A glycine in a loop between helices is the most distinctive residue of this site: having no side chain, it leaves its backbone open to a partner. Around it lie alanines and leucines, bordered by arginines and glutamates. The target is a MarR-family transcriptional regulator from Alphaproteobacteria, possibly just one domain of it, and the design is a 92-residue minibinder. Every complex here is modelled, and every binding outcome is a prediction rather than a measurement.

Target: MSFDLDRFLPYRLSVAAARLSRRFAALYEAEAGLSTPEWRVLAHLAHSGAVSVRDITARVHLDKSMVSRAASRLQEAGLVRKSGNAADRRLVALELTPAGRALMARLGRIAEAFQADLLAELGPEAEALDRALAKIDQRENRD

Starting design: STEEKRELLEFMKAYDEKLKEKLKMFREAMEMFRRLYDANSGNSGDGGEYIKELLEFIEEFYEKLVVERAVFRIKMRRFEEKLEEEEEEEDQ

The two are predicted to dock like this:
């Protein structure tokens, strides 16, 4: 039997993730006008707190120029600010402003509703999917 | 026309400046009320509970205004980017 890309699990998961990401992106685009890079920066800062641009770039799977541009736009909107050591500019971090935290609380509720709808669509398979993803994560952590 | 869209953008920028000033006034008033509440122990019976509820309403309302301004600024930036593209096409 020849190789079947449509059944190759890494490819299949990638396509499924992209479809789910597009569905959710429509929601934050409608709610706040956010681009995907802007959403990823905001969401990471909400999760991790104040972090450097370097750390964000590594964690959100965007190149440095995309992160920098998204951060600049978010800063202009008043959602993100720079903080850091005045004596060493290399220690500059990004963090959410109070407005950024409040917007992420709003988007968090939208994300929770999206998640609830998705789990209902999956029905009984949702728990099995979660276990399968956890196994993949555990394998990567040991290697 | 692009000239009409440019006028709309200038209105949006002027509106944002007024909103910024109004939010500053609101925040300063809110902080003053918080200080007055704290100075009076915040526990002076039914009167103290009423003031606490009003302060919580004001603080919630302020948060909503700040978020809506941030969303407005994002959408204004998108409108500006689209207008700049249209103006470049006209200059060619």
């Amino acid at each position: 039997m020849s190789f079947d890309l449509d059944r190759f699990l890494p490819y299949r998961l990638s396509v499924a993730a992209a479809r789910l990401s597009r569905r959710f992106a429509a929601l934050y685009e409608a709610e706040a006008g956010l681009s995907t890079p802007e959403w990823r920066v905001l969401a990471h800062l909400a999760h991790s707190g104040a972090v450097s641009v370097r750390d964000i770039t590594a964690r959100v799977h965007l190149d440095k120029s995309m992160v920098s541009r998204a951060a600049s736009r978010l800063q202009e909107a008043g959602l993100v600010r720079k903080s850091g050591n005045a004596a060493d500019r290399r220690l500059v971090a990004l963090e959410l402003t109070p407005a950024g935290r409040a917007l992420m609380a709003r988007l968090g509720r939208i994300a929770e509703a999206f998640q609830a709808d998705l789990l209902a669509e999956l029905g009984p398979e949702a728990e099995a999917l979660d276990r399968a993803l956890a196994k993949i994560d555990q394998r990567e952590n040991r290697d | 026309s692009t000239e009409e869209k440019r006028e709309l953008l200038e209105f949006m920028k002027a509106y944002d400046e007024k909103l910024k000033e109004k939010l500053k006034m609101f925040r300063e008033a809110m902080e003053m009320f918080r200080r007055l509440y704290d100075a009076n122990s915040g526990n002076s019976g039914d009167g103290g509970e009423y003031i606490k509820e009003l302060l919580e309403f004001i603080e919630e309302f302020y948060e909503k205004l700040v978020v809506e301004r941030a969303v407005f600024r994002i959408k204004m930036r998108r409108f500006e980017e689209k207008l700049e593209e249209e103006e470049e096409e006209e200059d060619q």

The binder meets the target through its second helix, where all changes fall unless noted. Each variant is built on and compared with the template, the best design so far.

## Variant 1

For E63R+I74E+E81K, the model expects binding to fall sharply. In the template, binder Ile74 packs against target Gly33 and Ala77, Glu81 forms a salt bridge with target Arg73, and Glu63 grazes target Ala102. No reliable complex emerges for the variant. Charging a nonpolar contact and reversing a paired charge could each hurt.

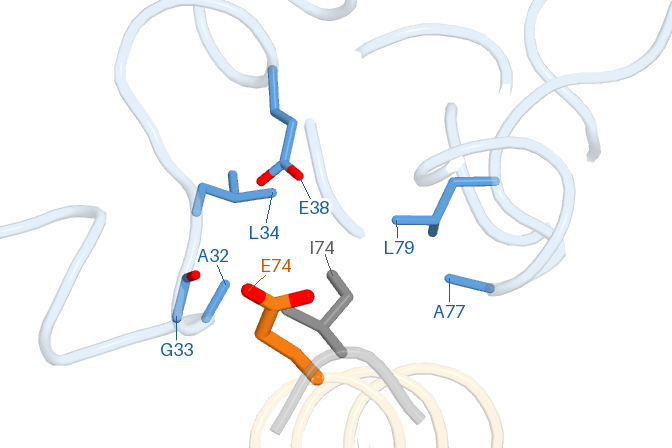
I74E laid onto the template's pose near target Gly33 and Ala77, with the old side chain gray, the new one orange and target residues blue. Throughout, dashed lines are the polar contacts of just the one model drawn; the discussion ignores those that don't recur across predictions.

## Variant 2

Put simply, E68T is predicted to make this binder stick less tightly. Binder Glu68 pairs with target Arg106, and threonine is shorter and uncharged. The variant's pose is uncertain, but this lone change suggests that the salt bridge matters.

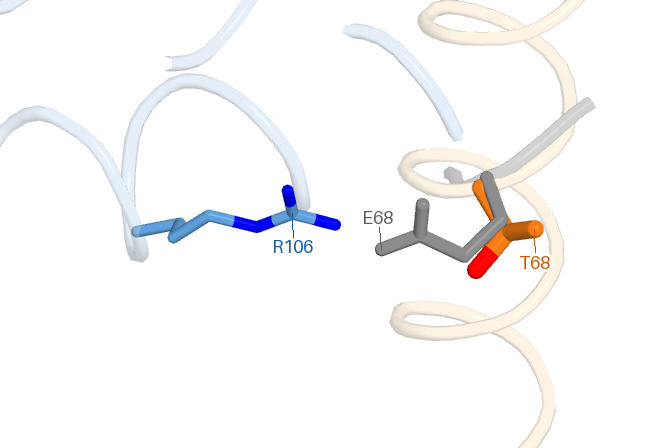
E68T laid onto the template's pose beside target Arg106.

## Variant 3

Once R77K+R78L is made, the binder is expected to grip more loosely than the template. Binder Arg77 pairs with target Glu76 while sitting near the like charge of target Arg73; binder Arg78 hydrogen-bonds to the target's Gly33 backbone. Leucine's side chain cannot donate that bond, a possible cause, though the model settles on no pose.

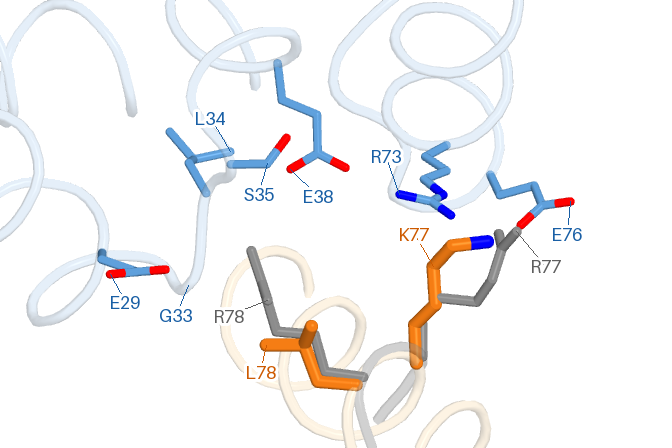
R77K+R78L laid onto the template's pose near target Gly33, Arg73 and Glu76.

## Variant 4

With E63A+I74V+E81N in place, the binder appears in the model to fall far behind the template. Valine offers target Gly33 and Ala77 less surface than isoleucine, and asparagine lacks the charge to pair with target Arg73. Without a dependable complex, the blame stays unassigned.

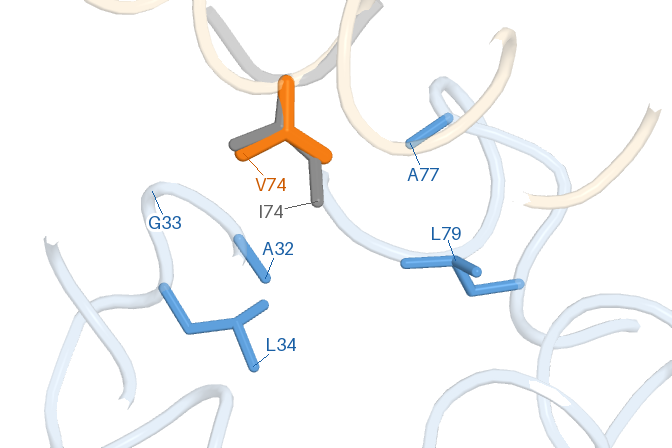
I74V beside target Gly33, Ala77 and Leu79.

## Variant 5

For I74M+R77Y, the model expects binding to rise sharply, and this becomes the template. Long, flexible Met74 keeps isoleucine's contacts and extends to target Leu34, Glu38, Arg73, Leu74 and Leu79. Binder Tyr77 packs against target Arg73, replacing a like-charge encounter at the price of the Glu76 salt bridge. Binder Arg78 also gains a salt bridge to target Glu38, while Val66 leaves target Ala99. Fuller packing and less repulsion may both contribute.

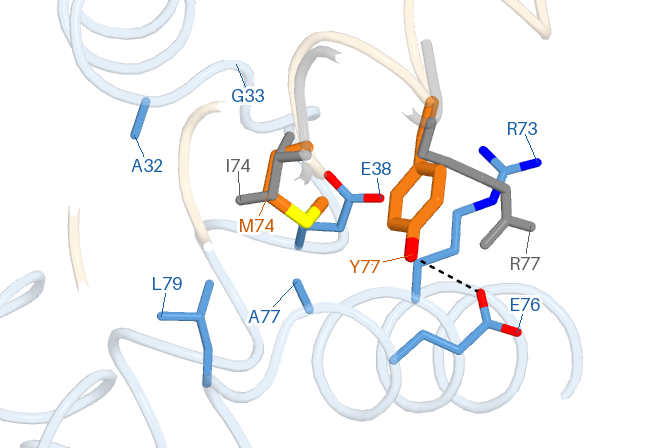
I74M+R77Y among target Gly33, Glu38, Arg73, Ala77 and Leu79.

## Variant 6

Put simply, E63H+E68L+E81K is predicted to make the binder stick less tightly. None of the new side chains holds a steady contact, and the salt bridges to target Arg106 and Arg73 disappear. Given variant 2, losing binder Glu68 is a likely contributor.

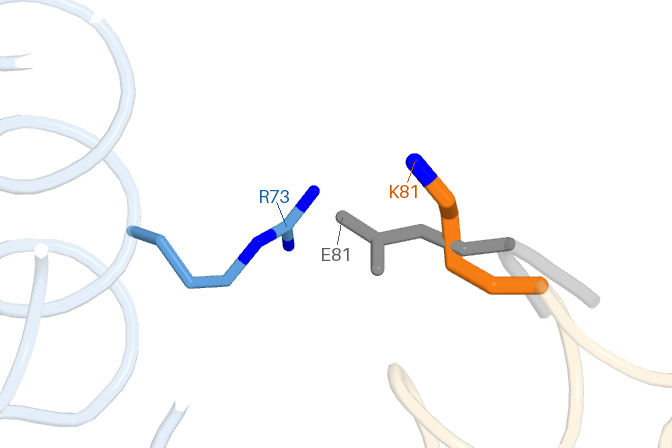
E81K beside target Arg73.

## Variant 7

Once E63M+E81K is made, the binder is expected to grip about as tightly as the template, which stays. Binder Met63 packs against target Pro98 and Ala99, where glutamate only brushed Pro98, while Lys81 gives up the salt bridge to target Arg73. Either the effects cancel or both are small.

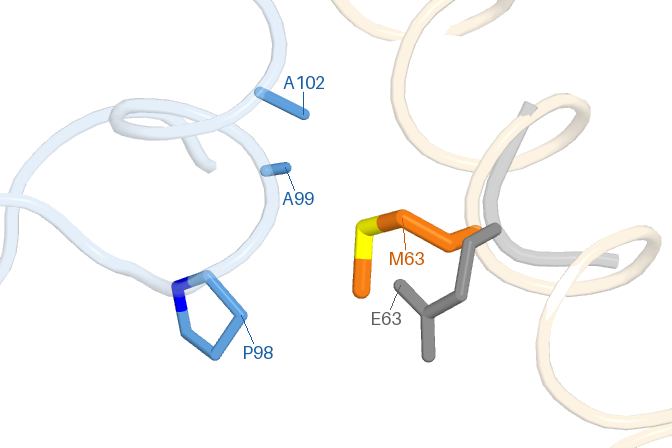
E63M beside target Pro98, Ala99 and Ala102.

## Variant 8

With E59L in place, the binder appears in the model to match the template, and the change is not kept. Neither side chain touches the target steadily. Binder Lys75 slips off target Gly33 at no evident cost.

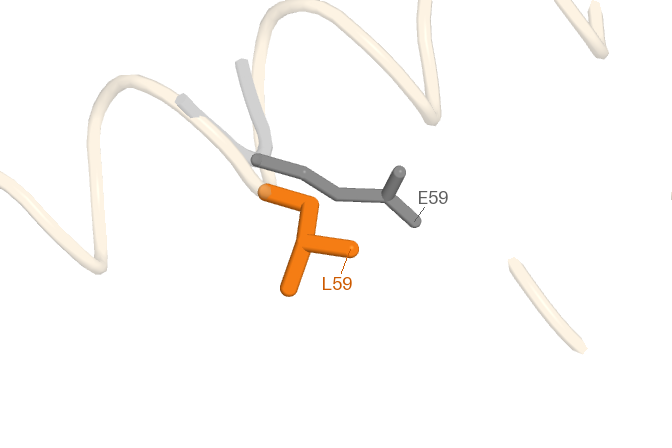
E59L, with no target residue close enough to draw.

## Variant 9

For V67W+E68W+Y77H, the model expects binding to fall steeply and finds no trustworthy pose. Binder Val67 fits against target Ala99 and Leu103, where tryptophan may be too bulky. The variant also removes the charge paired with target Arg106 and shrinks the ring facing target Arg73.

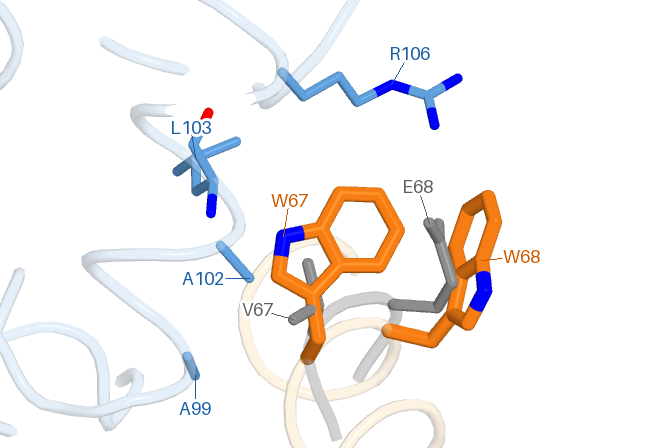
V67W+E68W near target Ala99, Leu103 and Arg106.

## Variant 10

Put simply, S1G+V71I+E81D is predicted to make the binder stick more tightly, giving a new template. Binder Ile71 keeps valine's contact with target Ala32 and reaches Leu103. Asp81 pairs with target Arg69 as well as Arg73, while position 1, in a loop, has no steady contact before or after. Added packing and charge pairing plausibly outweigh a lost hydrogen bond from binder Arg73 to the target's Glu76 backbone, but no change is isolated.

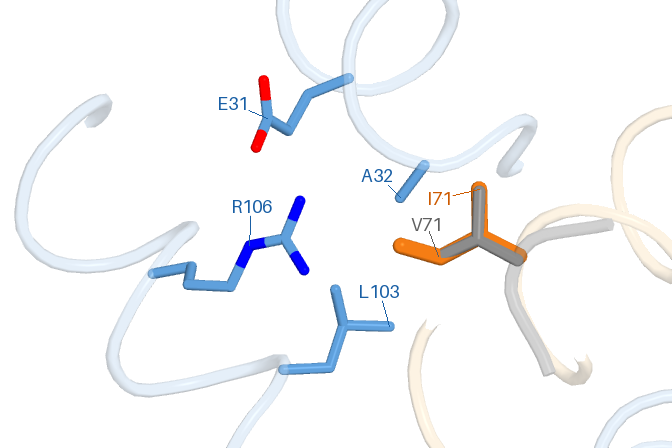
V71I beside target Ala32 and Leu103.

## Variant 11

Once K20R+Y77F is made, the binder is expected to grip about as tightly as the template, so neither change is kept. Position 20, on the first helix, stays clear of the target. Phe77 loses the hydrogen bond that tyrosine makes to target Glu76 in this template, but packs against both Glu76 and Arg73 of the target.

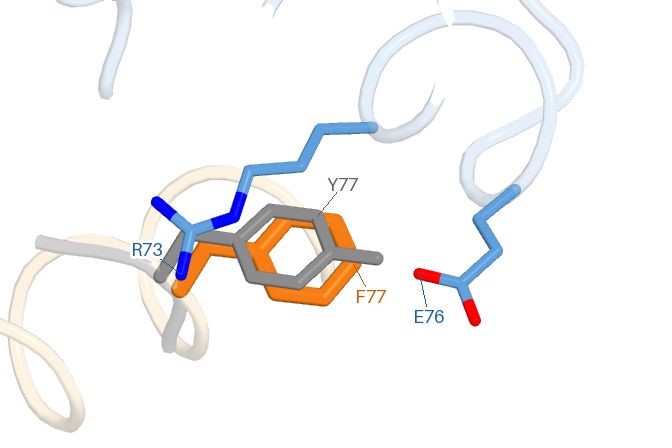
Y77F beside target Arg73 and Glu76.

## Variant 12

With Y77F alone in place, the binder appears in the model to match the template, so tyrosine stays. The ring packs as in variant 11, and binder Arg73 again recovers its hydrogen bond to the target's Glu76 backbone. The hydroxyl seems dispensable.

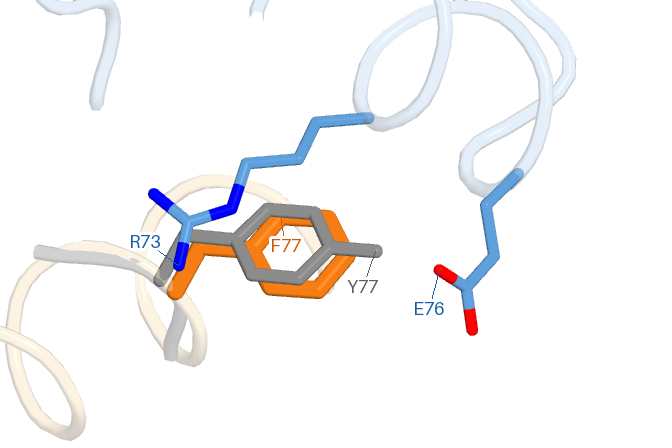
Y77F on its own, near target Arg73 and Glu76.

## Variant 13

For E63V, the model expects binding to rise, and this becomes the template. Valine packs against target Pro98, which glutamate barely reached. Binder Val66 and Val67 regain target Ala99 and Leu103 respectively, although Ile71 leaves Leu103 and Met74 leaves target Ala77. A compact nonpolar residue probably seats this part of the helix better; methionine's similar contact in variant 7 may have been offset by E81K.

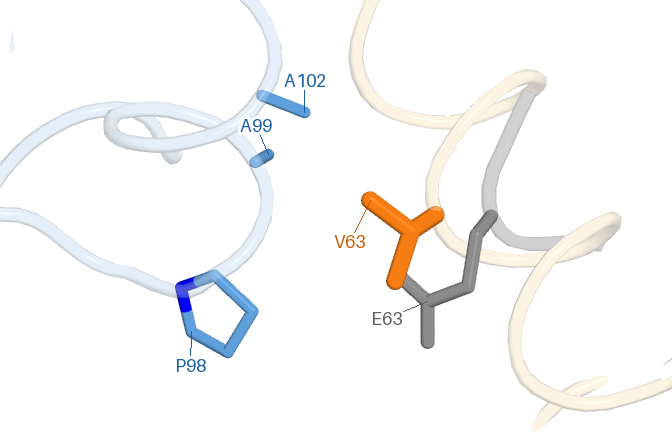
E63V beside target Pro98, Ala99 and Ala102.

## Variant 14

Put simply, A70I+K75R+R78E is predicted to make the binder stick far less tightly, and the complex is left unresolved. Binder Ala70 nestles against target Ala77 and Leu79, perhaps leaving no room for isoleucine. Lys75 hydrogen-bonds to the target's Ala30 backbone, which arginine might also manage. Glutamate at 78 cannot replace arginine's bond to target Gly33 and could repel target Glu38.

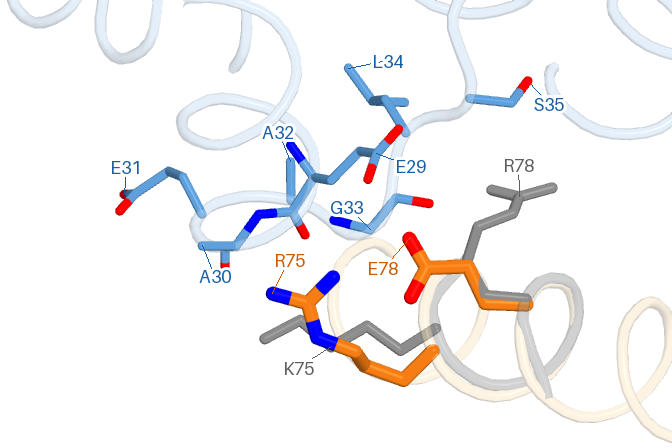
K75R+R78E laid onto the template's pose near target Ala30, Gly33 and Ser35.

## Variant 15

Once E59L is made on this newer template, the grip is expected to stay about the same, and the change is dropped. Position 59 still has no steady partner, although binder Val63 picks up target Ala99.

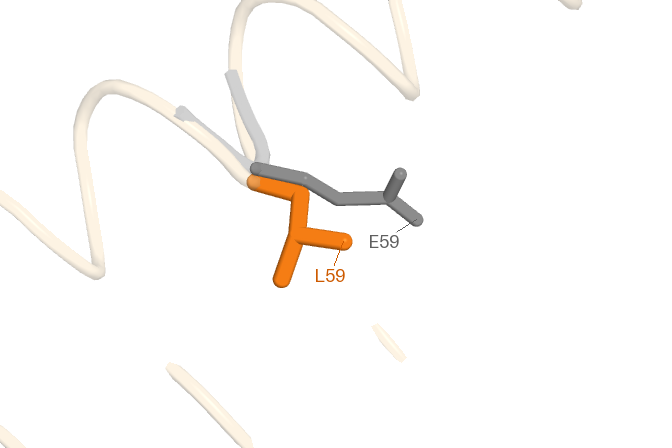
E59L, with no target residue within drawing range.

## Variant 16

With D81Q+E84D in place, the binder appears in the model to underperform the template. Neutral Gln81 loses the salt bridges to target Arg69 and Arg73. Asp84 keeps its charge but loses target Arg69, perhaps for lack of reach. Binder Tyr77's hydrogen bond to target Glu76 goes too.

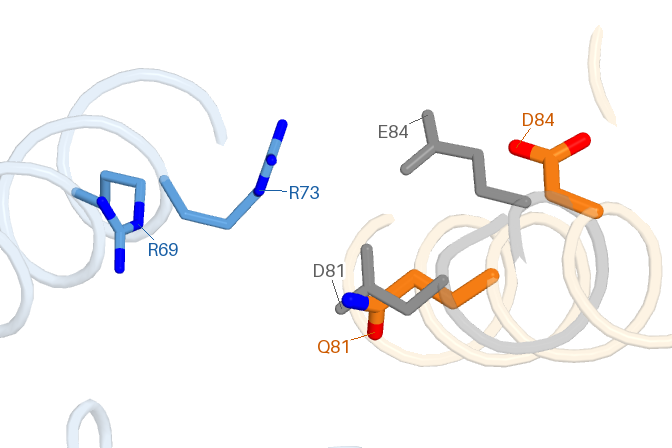
D81Q+E84D beside target Arg69 and Arg73.

## Variant 17

For R78F+D81L, the model expects binding to fall sharply. Binder Arg78 bonds to the target's Gly33 backbone, packs against Ser35 and pairs with Glu38, while Asp81 engages target Arg69 and Arg73. Neither replacement makes steady contact, suggesting that nonpolar bulk cannot stand in for this polar network.

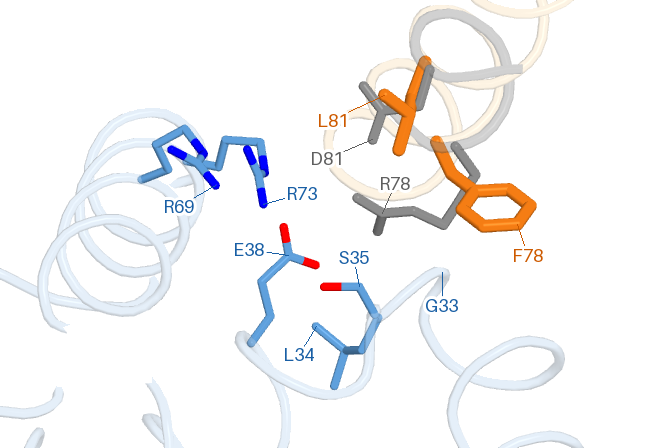
R78F+D81L near target Gly33, Glu38, Arg69 and Arg73.

## Variant 18

Put simply, Y77R is predicted to make the binder stick far less tightly. Arginine still packs against target Arg73 but brings a like charge beside it and loses the hydrogen bond to target Glu76. Binder Arg73 also loses its hold on target Glu76 and Ala77. Since phenylalanine is tolerated, added charge and the missing ring are likelier causes than the missing hydroxyl.

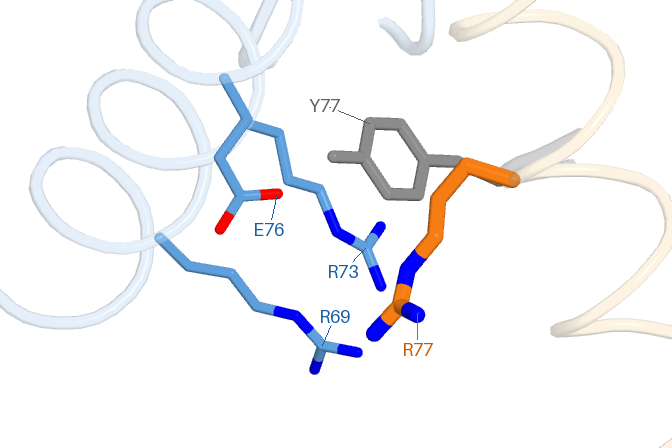
Y77R near target Arg69, Arg73 and Glu76.

## The final design

The best design overall is variant 13, carrying S1G+E63V+V71I+I74M+R77Y+E81D. It has a confidently modelled interface and is predicted to bind far better than the start.

Final design: GTEEKRELLEFMKAYDEKLKEKLKMFREAMEMFRRLYDANSGNSGDGGEYIKELLEFIEEFYVKLVVERAIFRMKMYRFEDKLEEEEEEEDQ

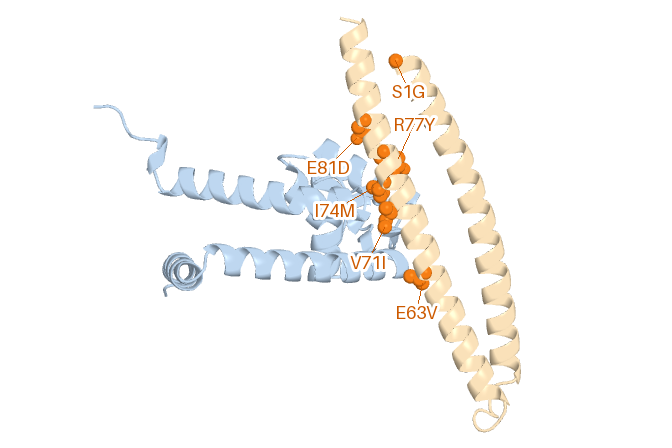
The whole final complex, with the target pale blue, the binder pale orange and side chains that differ from the start as orange spheres.

The predictions favor a helix with a nonpolar stripe and well-placed charges around it. Valines at binder positions 63, 66 and 67 cover target Pro98, Ala99 and Leu103. Small Ala70 meets target Ala77 and Leu79, Ile71 rests on target Ala32, and flexible Met74 reaches the target's Gly33 loop and Leu74. Position 77 does best with tyrosine or phenylalanine against target Arg73.

Among the charges, the predictions favor keeping binder Glu68 for target Arg106, and acids at 81 and 84 for target Arg69 and Arg73, with binder Glu80 also pairing with the latter. Binder Lys75 and Arg78 bond to the target's backbone at Ala30 and Gly33, Arg78 also pairs with target Glu38, and binder Arg73 pairs with target Glu76.

The clearest things to avoid in these models are arginine at 77 and losing the acid at 68. Replacing Arg78, shrinking or charging position 74, and adding bulk at 67 or 70 also look unfavorable, though each occurs only alongside other changes. Positions away from the target, such as 20 and 59, show no predicted benefit from the changes tried.